Changes to an antibody Fv against a Pseudomonas lipocalin-like protein

The target is a lipocalin-like domain-containing protein from Pseudomonas.

Target sequence: MVHQADLPGNWRKQEQTTGAEQYAATLRFEKNGLYVGTAEPAGAFTWWDQGTWEIRGPTTLALSTANDEVVSYRFELVGDELRITDADGRSVRYRRGD

Starting Fv, numbered sequentially along each chain: VH: EVQLVESGGGLMRPGGSLKLSCAASGFTFSRYFMSWVRQTPEKRLEWVAYITMIENITYYADTEKGRFTISRDNAKNTLYLQLSSLKIEDTAMYYCVRDNRGHRPFKYWGQGTSVTVSS VL: DIKMTQSPSSMYASLGERVTFTCKASQDVYGIVSWFQQRPGKSPKTLIYRSNKLADGVPSRFSGSGSGQDYSLTISSLEYEDMGVYFCLQGYLMPFTFGGGTKLELK

Modelled complex:
């Protein structure tokens, strides 16, 4: 069980489904409710560039996205693995880093 | 309403320096990425630089990096572009734009400030 | 750098005509393409973003389409106020790059 207290930290993308290429390569969630994401190569487009985050339910993560919209995603956090899934079923899996 | 007003352009000689300013109003300035875009006398549009809203991370189009510096002062709602080592090719109208992150649609554009570099 | 190619540099059309502008990217830009209109003496105005999304306040006669490397902007029925230069932009990879523009002139 977890989950909100374990989200802060650094996360690096490990795999993704087709169509999820524009979700961030890395994410940093801060305890203050802010996040910063990066793309590869640096400066390329990503939906999760910078913004706010909030856990809104046991499996719901809200992120402010590049479109100035707050979007709710389904998330699963188990140990050092984080999976985020959008409304269209596209998903990205991250591993906690340092 | 969103307003972006550039200033600081002028006539310069090659090798000179100039600092452009953009006064922003009508939106929460600190919550947006900002860009500079220029238009040459031949009417070509060129993205110059942008700056992010968290940690003020900067990116530049010019591969000779270091001649231009983008910065912002969120307390003054002002975006800056420092132009150094000016070349004749830098002659352009310089636009301040609110960068709608991710899409780069440049939805709101200022009226521009003119920079002319000639010998 | 990703090159955005707009051709021809000028296009002639009559009022009421359907007009299509094209823009080709040198590689896939995943739909991260915007279109702008510029009238003489004015700043550019955003018409379309994300290849097919109409910006607020833009008349519904404008539409965009495309994917991969090939993108287009269409005016369904040309009006006098539509004269000007049309630019595309890819915002996928730095440096972000504009096409060279297509000038729309009244026939």
């Amino acid at each position: 069980m977890v989950h909100q207290a374990d989200l802060p930290g650094n996360w690096r993308k490990q795999e993704q489904t087709t169509g999820a290429e524009q979700y961030a390569a890395t994410l940093r969630f801060e305890k203050n409710g802010l996040y910063v994401g990066t793309a590869e190569p640096a400066g390329a487009f990503t939906w999760w560039d910078q913004g706010t985050w909030e856990i809104r339910g046991p499996t719901t993560l809200a992120l402010s996205t590049a479109n100035d919209e707050v979007v709710s995603y389904r998330f699963e956090l188990v140990g050092d693995e984080l999976r985020i899934t959008d409304a269209d079923g596209r998903s990205v899996r991250y591993r906690r880093g340092d | 309403e969103v307003q972006l007003v550039e200033s600081g352009g002028g006539l310069m000689r090659p090798g000179g320096s100039l600092k452009l300013s953009c006064a922003a109003s009508g939106f929460t300035f600190s919550r947006y990425f900002m860009s500079w875009v220029r238009q040459t006398p031949e009417k070509r549009l060129e993205w110059v630089a942008y700056i992010t809203m968290i940690e003020n991370i900067t990116y530049y189009a010019d591969t000779e990096k270091g001649r231009f510096t983008i910065s912002r002062d969120n307390a003054k709602n002002t975006l800056y572009l420092q132009l150094s080592s000016l070349k004749i090719e830098d002659t352009a109208m310089y636009y301040c734009v609110r960068d709608n992150r991710g899409h780069r649609p440049f939805k709101y554009w200022g009226q521009g400030t003119s920079v002319t570099v000639s010998s | 750098d990703i090159k955005m190619t707009q051709s021809p540099s000028s296009m002639y059309a009559s009022l009421g005509e359907r007009v299509t502008f094209t823009c080709k990217a040198s590689q896939d830009v995943y739909g991260i393409v915007s279109w702008f209109q510029q009238r003489p003496g004015k700043s550019p105005k955003t018409l379309i973003y994300r290849s097919n999304k109409l910006a607020d306040g833009v008349p519904s006669r404008f539409s965009g389409s495309g994917s991969g490397q090939d993108y287009s902007l269409t005016i369904s029925s040309l009006e006098y106020e539509d004269m000007g230069v049309y630019f595309c932009l890819q915002g996928y990879l730095m440096p972000f790059t504009f096409g060279g523009g297509t000038k729309l002139e009244l026939k």

All structures and outcomes here are computed predictions, untested by experiment.

In round 1, for the heavy-chain Pro105→Ile/Lys107→Tyr variant, predicted binding strength shrinks sharply against the starting design, our first template. Neither original CDR-H3 residue holds a steady contact with the target, yet the variant cannot be placed reliably. Proline restricts the backbone, so loop shape may be involved.

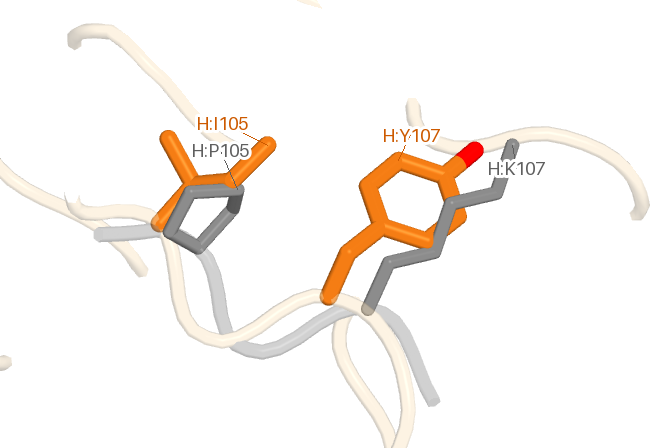
Heavy-chain Pro105→Ile/Lys107→Tyr overlaid on the template pose, with old side chains gray and new ones orange; target residues, blue elsewhere, are too distant to draw. These views use one predicted model apiece and draw its polar contacts as dashes; the description keeps to bonds found in a majority of the models.

In round 2, heavy-chain Arg101→Leu/light-chain Gly91→Ser greatly reduces modelled target engagement. In the template, Arg101 of CDR-H3 lies against target Asp49 and Ala66 and hydrogen-bonds to the backbone of Gln50 and Thr65, while Gly91 of CDR-L3 grazes target Phe45. Leucine cannot supply those bonds, but without a dependable pose neither change can be singled out.

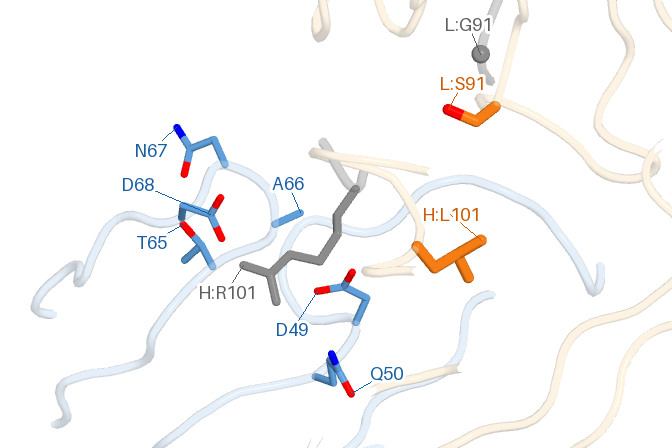
Heavy-chain Arg101→Leu/light-chain Gly91→Ser with target Asp49, Gln50, Thr65 and Ala66.

For the round 3 binder, carrying heavy-chain Thr52→Ser/light-chain Tyr92→Leu, predicted association is strongly disfavored, and no clear pose emerges. Thr52 in CDR-H2 both touches and hydrogen-bonds to target Gln50; serine keeps the hydroxyl but lacks the methyl. Tyr92 in CDR-L3 bonds backbone to backbone with target Phe45, which leucine could in principle also do.

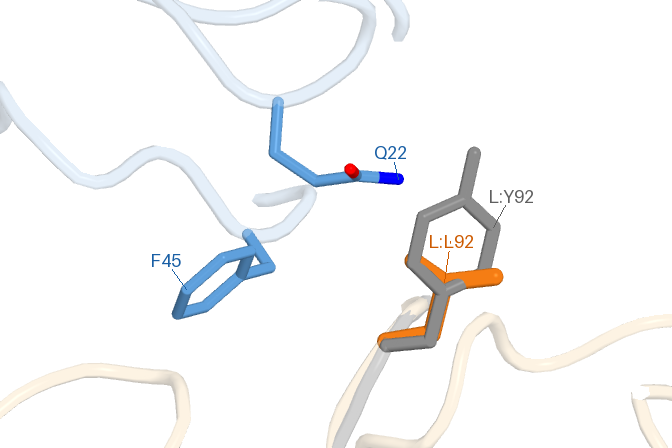
Light-chain Tyr92→Leu overlaid on the template pose, beside target Gln22 and Phe45.

With heavy-chain Tyr32→Asp/light-chain Tyr92→Ile in round 4, expected binding strength falls steeply. The CDR-H1 ring resting on target Asp68 gives way to a short acid, and a β-branched residue enters where CDR-L3 bonds to target Phe45. Branching might strain that backbone, though the variant's placement is too uncertain to tell.

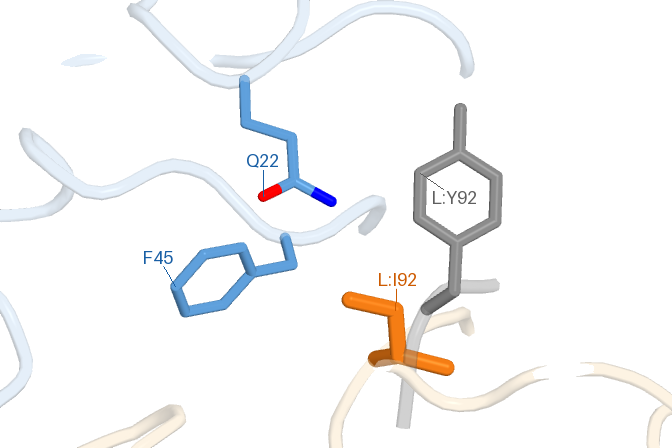
Light-chain Tyr92→Ile with target Gln22 and Phe45.

The effect of heavy-chain Tyr32→Phe/light-chain Tyr92→Gly in round 5 is much weaker predicted engagement, with no reliable pose. Phenylalanine retains a ring to set against target Asp68. Glycine is the more drastic change and may loosen the backbone that meets target Phe45.

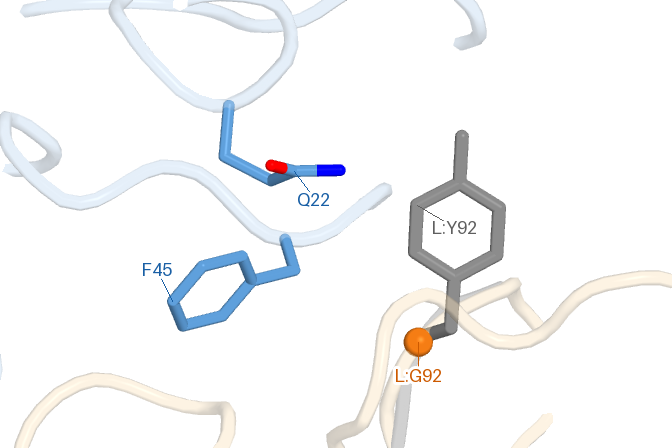
Light-chain Tyr92→Gly overlaid on the template pose, near target Gln22 and Phe45.

For the binder carrying heavy-chain Ile54→Tyr/Arg101→Thr/Arg104→Gly in round 6, modelled association is heavily disfavored. Ile54 of CDR-H2 normally sits against target Val36 and Gln50, Arg101 bonds to the target backbone, and Arg104 has no stable partner. With two loops altered and no trustworthy complex, the cause stays open.

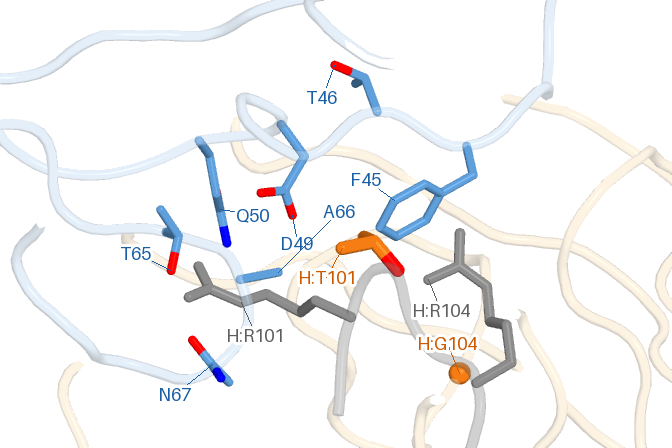
Heavy-chain Arg101→Thr/Arg104→Gly with target Phe45, Asp49, Gln50 and Thr65.

In round 7, for heavy-chain Tyr50→Trp/Ile54→Val with light-chain Tyr30→Ile, predicted binding strength drops a long way. The two tyrosines only brush the target, at Gly43 and Gln22 respectively. Valine may cover target Val36 less well, or tryptophan may crowd CDR-H2, but the variant finds no convincing pose to check against.

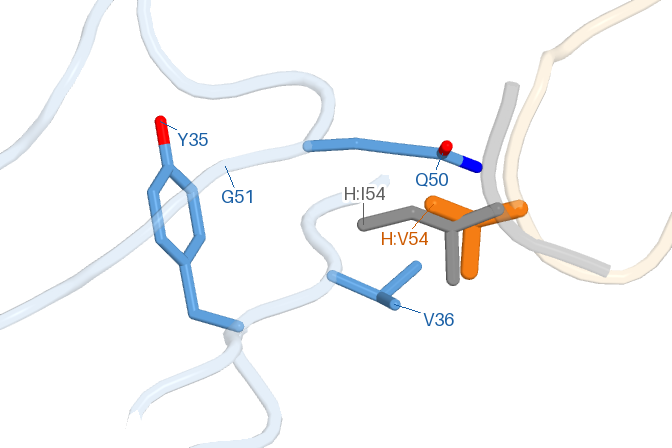
Heavy-chain Ile54→Val overlaid on the template pose, with target Tyr35, Val36, Gln50 and Gly51.

Heavy-chain Tyr59→Met/Gly102→Phe, in round 8, leaves computed engagement far below that of the template, still the starting design. Tyr59 of CDR-H2 leans on target Gly43, and Gly102 of CDR-H3 skims target Phe45, Asp49 and Ala66. Removing one ring or inserting the other could upset the fit; the new arrangement is unresolved.

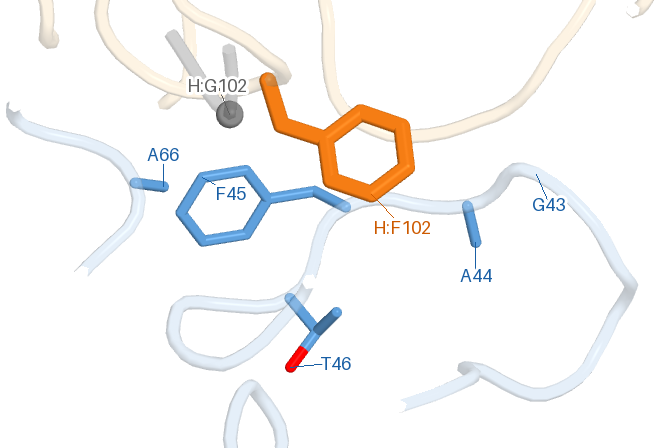
Heavy-chain Gly102→Phe overlaid on the template pose, with target Gly43, Phe45 and Ala66.

For the round 9 binder, carrying heavy-chain Met53→Phe/Arg101→Thr, predicted association is favored over the template. Phe53 in CDR-H2 keeps methionine's packing against target Gln50 and adds a backbone hydrogen bond to it. Thr101 still touches target Asp49 but gives up arginine's other contacts, so these appear dispensable here. Elsewhere, light-chain Tyr92 settles onto target Phe45, and heavy-chain His103 loses its packing with target Asn67. The two changes cannot be credited separately, and both enter the new template.

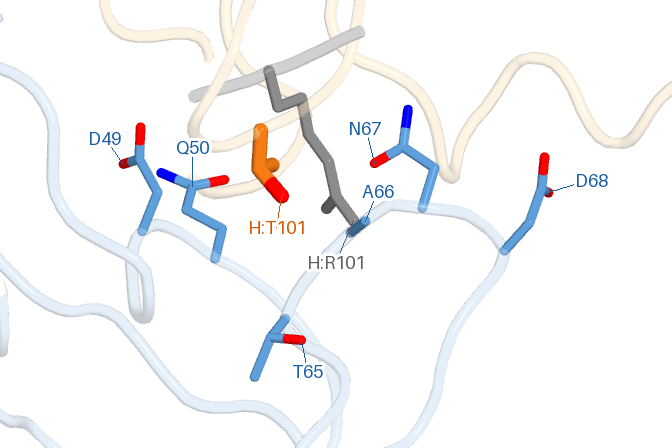
Heavy-chain Arg101→Thr with target Asp49, Gln50, Thr65 and Ala66.

In round 10, for the heavy-chain Ile54→Tyr/Glu55→Asn/Asn100→Thr variant, predicted binding strength shrinks. Tyr54 keeps the contacts with target Leu34 and Val36 and the backbone bond to Gln50, and adds a hydrogen bond to target Glu30. Asn55 bonds to target Gln50 and removes a like charge near Glu30, but forfeits the salt bridge with target Arg28. That loss may outweigh the new bonds, or tyrosine may fit less well. Position 100 in CDR-H3 stays marginal to the interface.

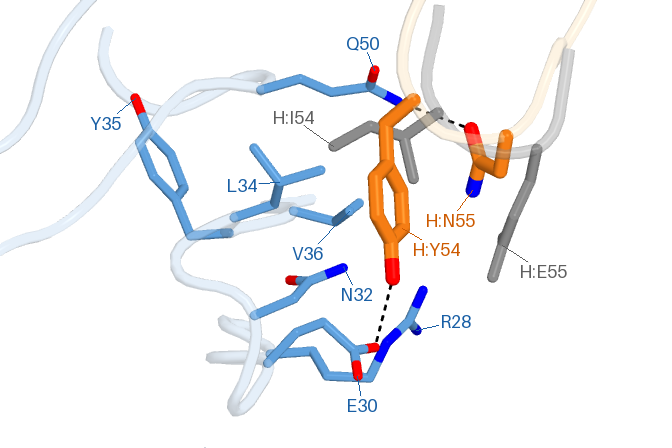
Heavy-chain Ile54→Tyr/Glu55→Asn with target Arg28, Glu30, Leu34, Val36 and Gln50.

Heavy-chain Gly102→Leu/light-chain Tyr92→Gln, in round 11, gives modelled engagement comparable to the template. Leu102 gains packing against target Phe45 as the tyrosine's is lost, perhaps an even trade. Gln92 preserves the backbone bond to Phe45 and hydrogen-bonds to target Gln22, while light-chain Met94 gains a backbone bond to target Gly43. The extra bonds bring no clear advantage, and the template stays.

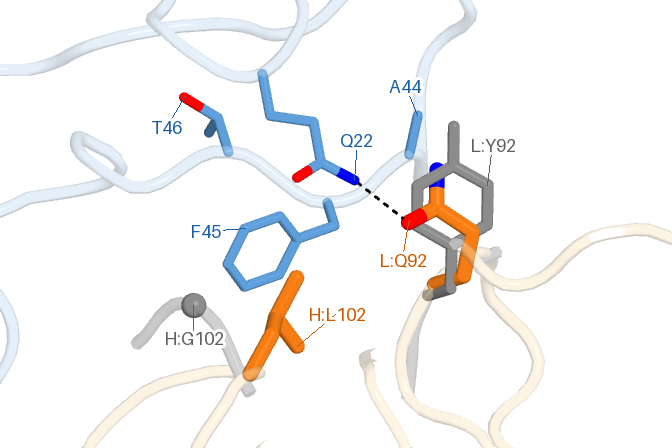
Light-chain Tyr92→Gln/heavy-chain Gly102→Leu with target Gln22, Ala44, Phe45 and Thr46.

For the binder carrying heavy-chain Tyr32→Phe/Phe33→Tyr/Tyr59→Phe in round 12, predicted association is disfavored. In this template Tyr32 hydrogen-bonds to target Asp68, which Phe32 merely touches. Tyr33 stays against target Asp49 and Gln50 and adds a bond to Asp49, heavy-chain His103 gains packing with target Ala66 and Asn67, and position 59 has no lasting contact either way. These contacts do not readily explain the decline.

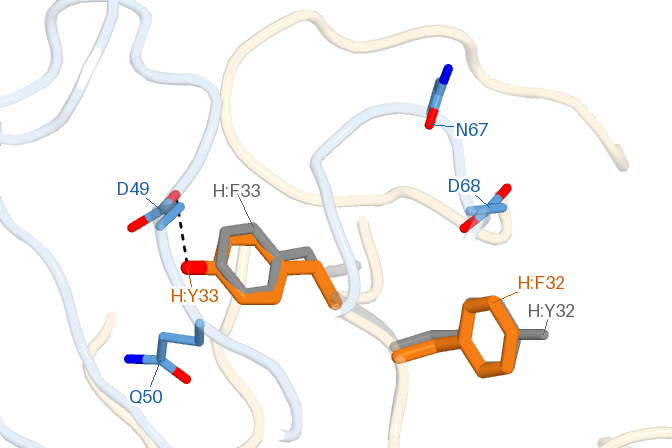
Heavy-chain Tyr32→Phe/Phe33→Tyr with target Asp49, Gln50, Asn67 and Asp68.

In round 13, for heavy-chain Gly102→Asp with light-chain Gly91→Asp/Tyr92→Ile, expected binding strength plunges, and no credible pose remains. All three original residues lie by target Phe45. Burying two carboxylates near that ring would probably be costly, especially with target Asp49 close to position 102, and the isoleucine may contribute too.

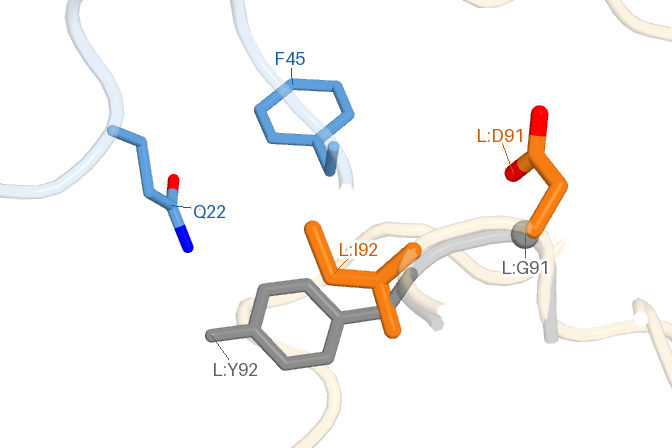
Light-chain Gly91→Asp/Tyr92→Ile overlaid on the template pose, with target Gln22 and Phe45.

In round 14, heavy-chain Tyr32→Asp/light-chain Met94→Ile improves predicted engagement, and the variant becomes the template. Ile94 in CDR-L3 rests on target Gly43 as methionine did. Asp32 loses the bond to target Asp68 and finds no steady replacement. Packing also lapses between heavy-chain Thr101 and target Asp49, and between light-chain Tyr92 and target Phe45, so the contacts leave the gain unexplained. Tyr32→Asp also appears in round 4, which suggests that the loss there depends on its partner change or on the older template.

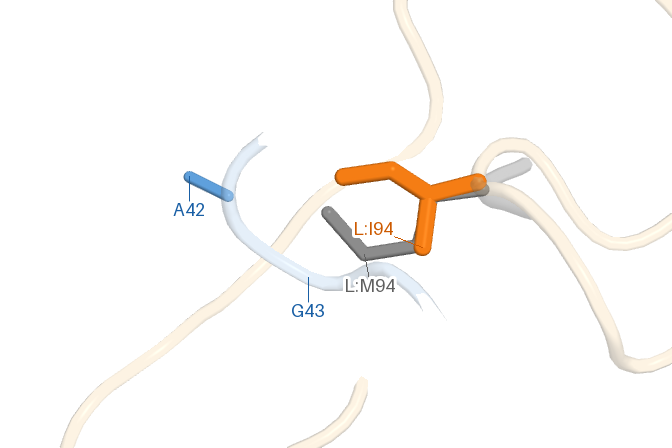
Light-chain Met94→Ile with target Ala42 and Gly43.

For the round 15 binder, carrying heavy-chain Asn100→Thr with light-chain Tyr92→Lys/Ile94→Leu, modelled association is favored, and all three changes are kept. Thr100 trades asparagine's hydrogen bond to target Asp68 for packing against Ala66. Lys92 keeps the backbone bond to target Phe45, although both this position and light-chain Tyr30 stop packing against target Gln22. Leu94 remains on target Gly43. Heavy-chain Phe53 now reaches target Ala66, and heavy-chain His103 bonds to the backbone of target Thr46 and Trp47, so the gain may reflect better seating of the heavy-chain loops.

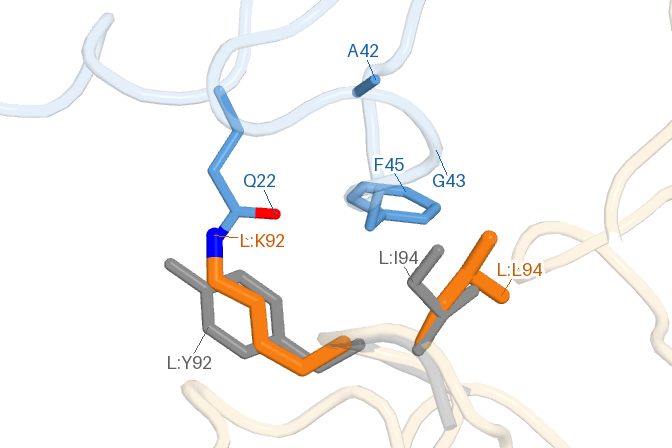
Light-chain Tyr92→Lys/Ile94→Leu with target Gln22, Ala42, Gly43 and Phe45.

This is the best design overall, predicted to be far better than the start. Its net changes are heavy-chain Tyr32→Asp/Met53→Phe/Asn100→Thr/Arg101→Thr and light-chain Tyr92→Lys/Met94→Leu.

Final Fv: VH: EVQLVESGGGLMRPGGSLKLSCAASGFTFSRDFMSWVRQTPEKRLEWVAYITFIENITYYADTEKGRFTISRDNAKNTLYLQLSSLKIEDTAMYYCVRDTTGHRPFKYWGQGTSVTVSS VL: DIKMTQSPSSMYASLGERVTFTCKASQDVYGIVSWFQQRPGKSPKTLIYRSNKLADGVPSRFSGSGSGQDYSLTISSLEYEDMGVYFCLQGKLLPFTFGGGTKLELK

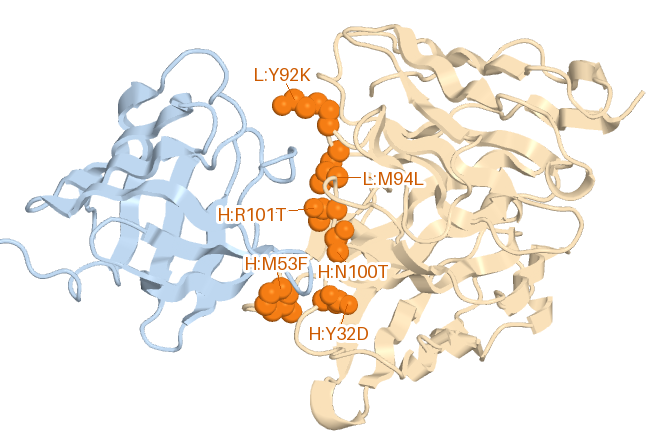
The whole final complex, with the target pale blue, the binder pale orange and side chains that differ from the start as orange spheres.

Against this target, the predictions favor a largely hydrophobic heavy-chain surface around target Gln50: aromatic rings at 33 and 53, a hydrogen-bonding threonine at 52, and isoleucine at 54 covering target Leu34 and Val36. Charge pairs complete it, heavy-chain Glu55 with target Arg28 and heavy-chain Arg104 with target Asp68 and Glu69, while heavy-chain Asp32 and the CDR-H1 backbone hydrogen-bond to target Asn67. In CDR-H3, compact threonines at 100 and 101 suit target Ala66 and Asp49, with His103 against target Phe45 and Trp47.

From the light chain, the predictions favor aliphatic side chains at 32, 93 and 94 along the target loop from Pro41 to Phe45, and Arg50 against target Trp47. Light-chain position 92 supplies a backbone bond to target Phe45, which tyrosine, glutamine and lysine all support.

They argue against leucine, isoleucine or glycine at that position, acids beside target Phe45, and replacing heavy-chain Ile54, Glu55 or Pro105. Every round combines changes, so each of these preferences is an inference from combinations.